# A minibinder for a Woesebacteria HIT domain protein

The site on this HIT domain-containing protein from Candidatus Woesebacteria mixes isoleucine, proline and methionine side chains with charged groups and backbone amides, much of it in loops. A binder has to cover the greasy surface without stranding polar groups away from water.

Target sequence: MQDKNCIFCQITTKNIPAEIIKETDTLLIFKDKNPSATTHWLIVPKEHINDLTNLSNDLLVQIKDEALLLAKEHSFNGFRLSNNFGEAAMIPHLHFHFLAGIDKTRQI

Starting minibinder, 94 residues: SLSEAIERKMKEVKETGFLVRVDEEDVREFVRENREEFARAGLADPEKIVKIVGFLYREDGEIYFQIFYKEANSNDPPKAVAFVRITDDGVEVD

The predicted pose of the binder on its target:
């Protein structure tokens, strides 16, 4: 295990504490403390999965269902769910950004 | 020396115990201010960095700054500086 080289593995195993929003059997949802959005959470598989090429359909459905549940549970009227693939990704552990309270004037 | 933004987030980590993400601009400034240490670790020119992400966290009473970056014109995976330890005496880059 490359704990020091995979910060998300260290977070999902609780070796590095993060502010946890919700935890399921397969996913950890925790705050990404980014001042540019009202709500910015990360949805992260507990299993180390490098990127979308290794993501099973079952886990993808769980991530989508969890994003919808989070919006309902926190009374969000909408959200952006995004993943950076390949050259766009900076951390080689699959994660989805959950963004709520997004500025309505945004270009995308 | 550490910027006010970095010091504020270090205090947040010490008080809450929770990892924090540092704004890209502040990570860039940190690398620039500690250029010699980063050059020794293989990061010779901060001006070639097109994208950078950094996290501050606490382990065994010490503050660590783990930084991931990508250089211009590279198809290589983002590089990680293994760990940056911040102590009273300064910044150590591995």

All structures and binding outcomes here are computed predictions, not assay results. Each round makes one or two swaps in the parent sequence, the best design up to that point. Residues belong to the binder unless marked as the target's.

## Salt bridges, loop and sheet face

Round 1 is Glu12Asp + Asp23Asn. Glu12, in the first helix, forms a salt bridge with target Lys33, while loop residue Asp23 has no lasting contact. The predicted consequence is greatly weakened binding, and no reliable pose emerges. The shorter aspartate may fall short of the lysine, but neither swap is isolated.

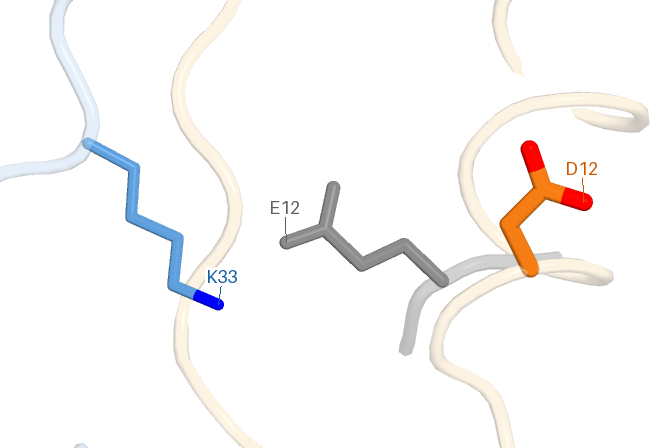
Glu12Asp, overlaid on the parent's pose near target Lys33, with the old side chain gray, the new one orange and target residues blue. Here and below, any dashes link polar atoms that lie close in one sampled model; the text follows the consensus of the predictions, so the two can differ.

Round 2, Arg21Tyr + Lys51Pro, replaces a loop arginine paired with target Asp32 and a first-strand lysine resting against target Met90. The pair seems to strongly disfavor complex formation, leaving no dependable pose. Tyrosine lacks the positive charge and proline can disrupt a strand, so either could be responsible.

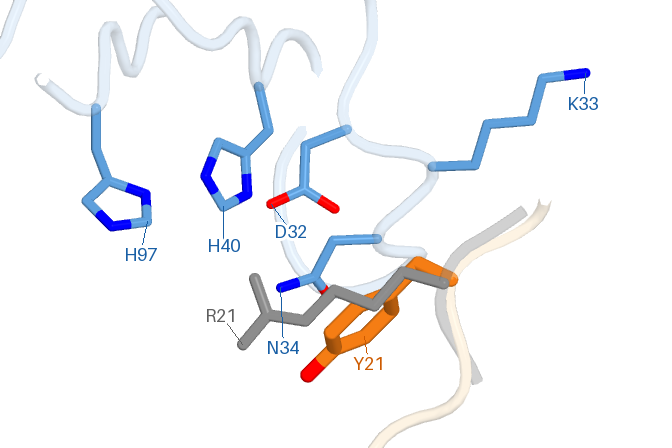
Arg21Tyr, overlaid on the parent's pose near target Asp32, Lys33 and Asn34.

Round 3 makes Val53Asp + Glu59Trp in the first strand, where Val53 touches target Met90 and Glu59 has no steady partner. With these swaps, predicted binding is weakened and the pose becomes uncertain. Placing a carboxylate against methionine is a plausible cost, though the tryptophan may contribute.

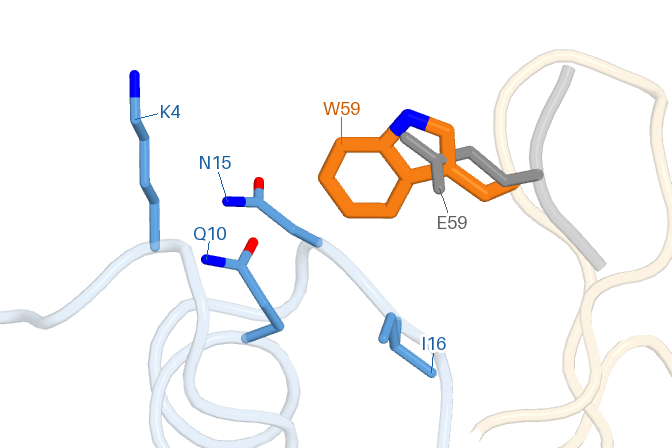
Glu59Trp with target Lys4, Gln10, Asn15 and Ile16.

Round 4, Phe18Glu, replaces a loop ring lying across target Pro17, Ala18 and Glu19. The binder is expected to show a large loss in affinity and cannot be placed with confidence. Glutamate probably gives up nonpolar packing and may also repel target Glu19.

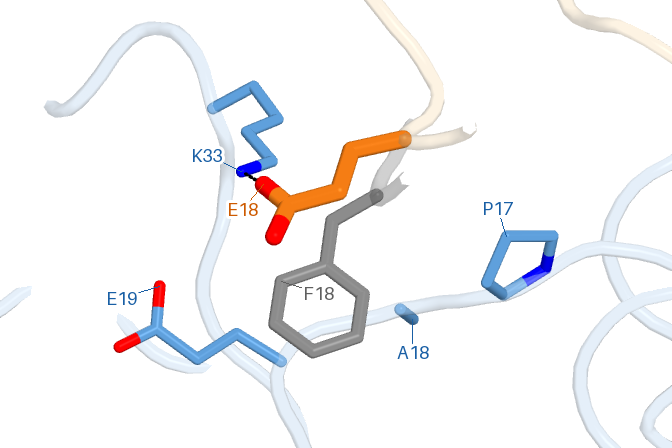
Phe18Glu with target Pro17, Ala18 and Glu19.

Round 5 is Glu59Asn + Phe68Leu. Glu59 makes no regular contact, while Phe68, on the second strand, meets target Ile7 and Ile91. Predicted affinity stays about the same. Asn59 finds no partner and Leu68 only grazes target Met90, so the contacts do not explain why the lost packing is tolerated.

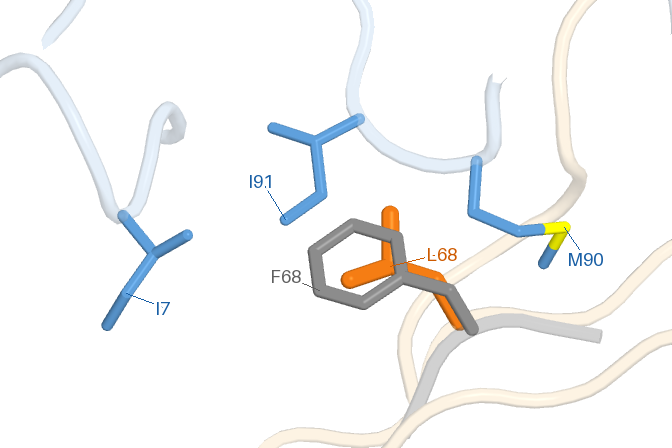
Phe68Leu with target Ile7, Met90 and Ile91.

Round 6, Arg21His, changes only the salt-bridge partner of target Asp32. The swap severely impairs modelled binding, and no convincing pose remains. Histidine is shorter and mostly neutral, so it probably cannot sustain the ion pair.

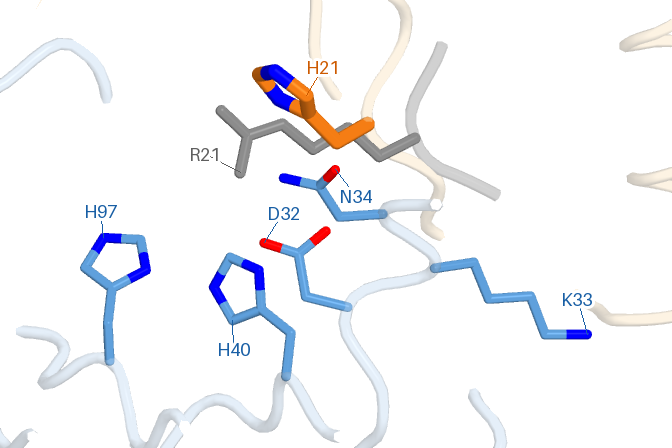
Arg21His, overlaid on the parent's pose near target Asp32, Lys33 and Asn34.

## The sheet opposite target Ile7 and Met90

Round 7 is Lys14Arg + Phe68Tyr. Lys14, in the first helix, has no stable contact, and Phe68 covers target Ile7 and Ile91. The predicted consequence is strengthened binding, and both swaps enter the parent sequence.

Tyr68 keeps both isoleucine contacts, adds target Pro92 and hydrogen-bonds to the backbone of target Ile7. Gln66 gains a hydrogen bond to the backbone of target Asn5, while Pro78 leaves target Met90. Since Arg14 still has no partner, the new hydroxyl is the likelier cause, although it is not tested alone.

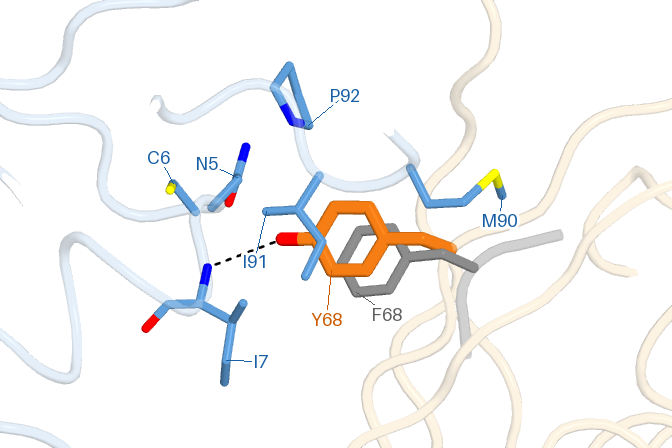
Phe68Tyr with target Asn5, Ile7, Ile91 and Pro92.

Round 8, Val53Gln, replaces the valine beside target Met90. Relative to the parent sequence, it seems to disfavor complex formation. Gln53 merely brushes target Met90 and Ile91, and the Gln66 hydrogen bond disappears, although Leu19 picks up target Ala18. A compact, nonpolar side chain probably suits this spot better than a flexible amide.

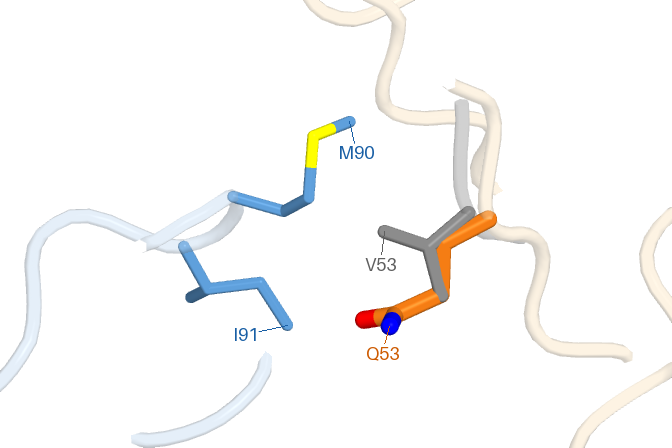
Val53Gln with target Met90 and Ile91.

Round 9 is Lys70Arg, on the second strand. The lysine, initially paired with target Glu87, lies against target Met90 in this parent sequence. With arginine introduced, predicted binding is essentially unchanged. Arg70 leans on target Glu87, while Lys79 reaches target Met90 and hydrogen-bonds to the target backbone at Gly86 and Ala89. Either long cation apparently serves, and Lys70 stays.

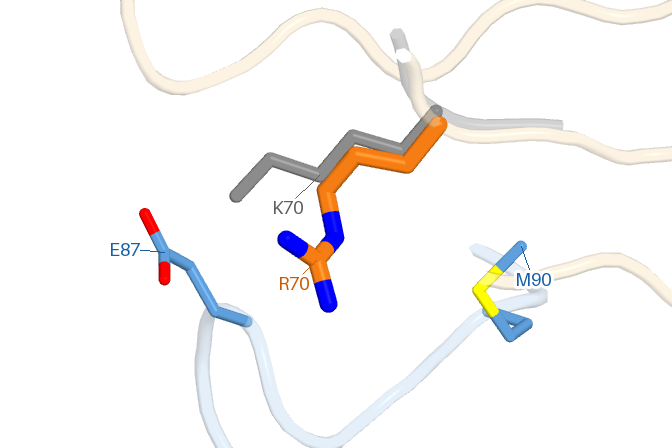
Lys70Arg with target Glu87 and Met90.

Round 10, Tyr68Phe + Lys79Ala, removes the hydroxyl bonded to target Ile7 and trims a loop lysine touching target Pro92. A large loss in affinity is expected. Phe68 retains target Ile7 and Ile91 without the hydrogen bond, and Ala79 meets target Met90. Neither reaches target Pro92. Tyr57 also loses target Ile7, and Gln66 and Phe83 lose target Asn5. The whole patch seems to loosen, through either swap or both.

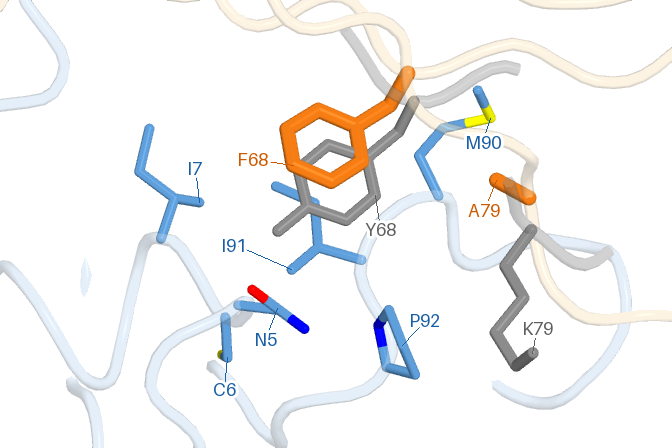
Tyr68Phe + Lys79Ala with target Ile7, Met90, Ile91 and Pro92.

Round 11, Val53Glu + Tyr68Phe, alters the valine against target Met90 and the tyrosine spanning target Ile7, Ile91 and Pro92. Predicted affinity goes down. Glu53 still touches target Met90, Phe68 keeps the isoleucines and Phe55 gains target Phe8, but the hydrogen bonds from positions 66 and 68 vanish. Their loss and a charge beside methionine may both matter.

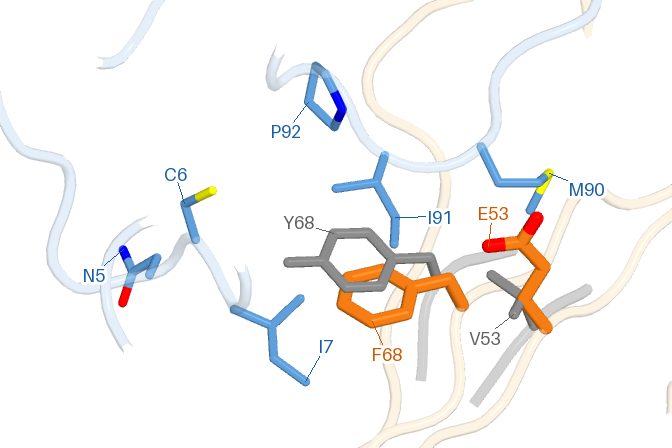
Val53Glu + Tyr68Phe with target Asn5, Ile7, Met90 and Ile91.

Round 12, Arg21Asn + Tyr68Trp, changes the partners of target Asp32 and of the target Ile7 backbone. Together the swaps sharply impair computed binding and yield no trustworthy pose. Given round 6, losing arginine could be enough, so the fit of the bulkier tryptophan remains unknown.

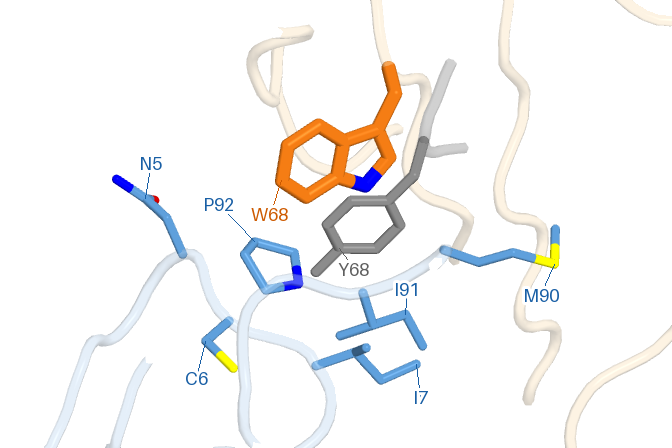
Tyr68Trp with target Ile7, Ile91 and Pro92.

## The loop and the interface margins

Round 13, Ala80Lys, changes a third-strand residue with no persistent target contact. The predicted consequence is preserved binding, and Ala80 stays. Lys80 also lacks a partner, which may explain the tolerance. Neighboring Lys79 gains contact with target Met90 and a hydrogen bond to the backbone of target Ala89, without evident benefit.

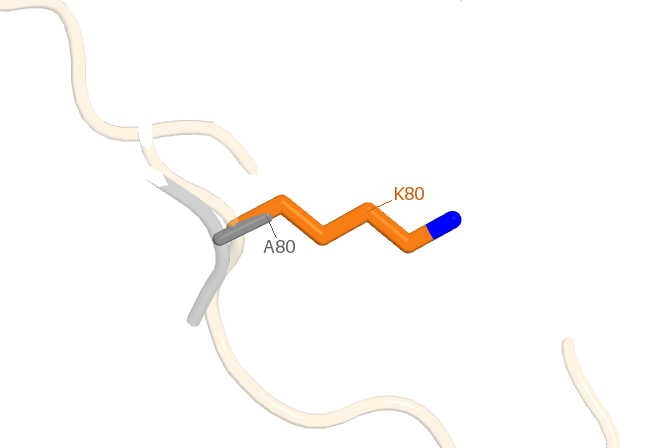
Ala80Lys, with no target residue near enough to draw.

Round 14 is Phe18Met + Tyr57Gln. Phe18 covers target Pro17 through Glu19, and Tyr57, on the first strand, sits against target Ile7 and Ile16. The pair seems to strongly disfavor complex formation, and the binder's placement is unresolved. Losing two broad aromatic surfaces is a likely reason, but their shares cannot be separated.

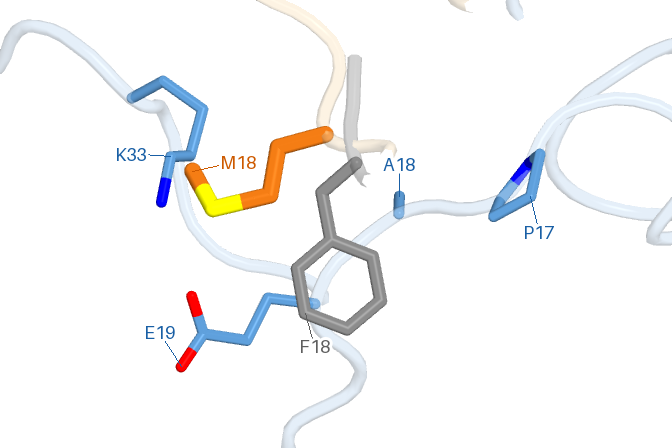
Phe18Met, overlaid on the parent's pose near target Pro17, Ala18 and Glu19.

Round 15, Gly17Lys, adds a side chain to a loop residue that just skims target Pro17. With this swap, predicted binding is greatly weakened and no credible pose is found. So faint a contact does not explain the loss. Glycine may permit a backbone turn that positions Phe18 and Leu19.

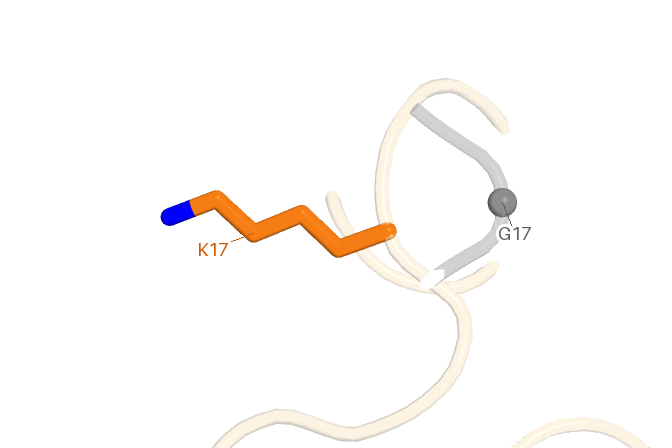
Gly17Lys, with no target residue within drawing distance.

Round 16, Glu59Lys, reverses the charge of a first-strand residue lacking any steady contact. The binder is expected to gain affinity, and Lys59 joins the parent sequence. It makes only glancing contact with target Gln10, too little to explain the gain. Longer-range attraction to the new positive charge is possible. The neutral asparagine and tryptophan would not supply that, though both are tried only alongside other swaps.

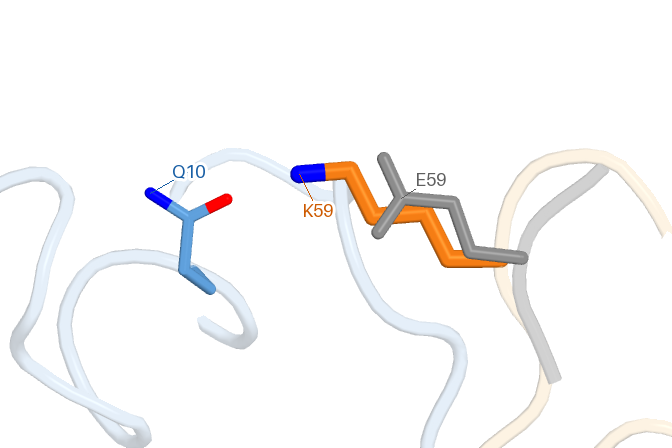
Glu59Lys with target Gln10.

Round 17, Lys51Arg, replaces the first-strand lysine lying against target Met90. Predicted affinity stays about the same, and Lys51 is retained. Arg51 touches target Ala88 and Met90 and hydrogen-bonds to the backbone of target Glu87. That bond may only repay the cost of displacing water.

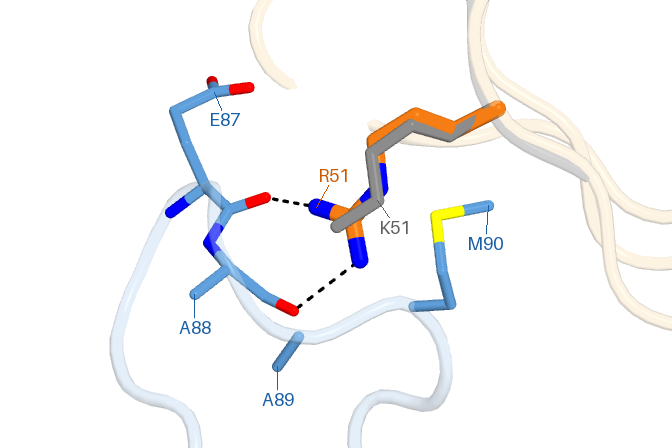
Lys51Arg with target Glu87, Ala88, Ala89 and Met90.

## The whole interface

The best design carries Lys14Arg + Glu59Lys + Phe68Tyr. It is predicted to bind far better than the starting design, with a confidently modelled interface.

Final sequence: SLSEAIERKMKEVRETGFLVRVDEEDVREFVRENREEFARAGLADPEKIVKIVGFLYRKDGEIYFQIYYKEANSNDPPKAVAFVRITDDGVEVD

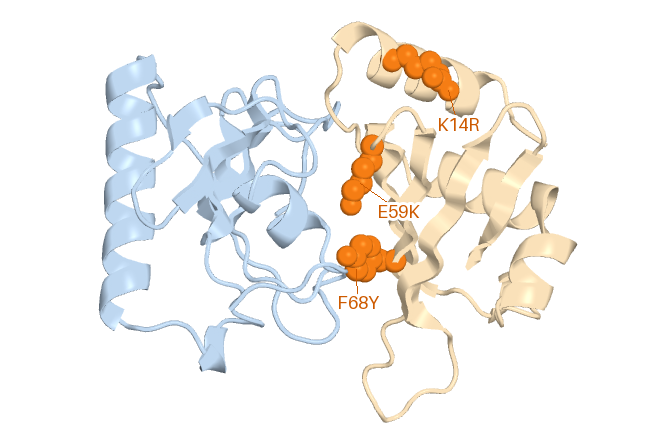
The final complex, with the target pale blue, the binder pale orange and side chains that differ from the start as orange spheres.

In the binder's loop, the predictions favor glycine at 17, phenylalanine at 18 over target Pro17, and arginine at 21 against target Asp32, each supported by a single swap. Leu19, never varied, adds hydrophobic packing and a backbone hydrogen bond to target Pro17. Glutamate at helix position 12, opposite target Lys33, has less direct support.

On the sheet, they favor compact, nonpolar Val53 beside target Met90 and, on evidence from paired swaps, Tyr68, which combines isoleucine packing with a hydrogen bond to the target backbone. Phe55 and Tyr57 complete the modelled aromatic cover of target Ile7. Lysine is preferred over glutamate at 59, while 51 and 70 accept lysine or arginine.

The predictions argue against polar replacements at the nonpolar contacts, losing the Arg21 charge and putting a long side chain at 17. Extra hydrogen bonds at the margins do not by themselves raise predicted affinity.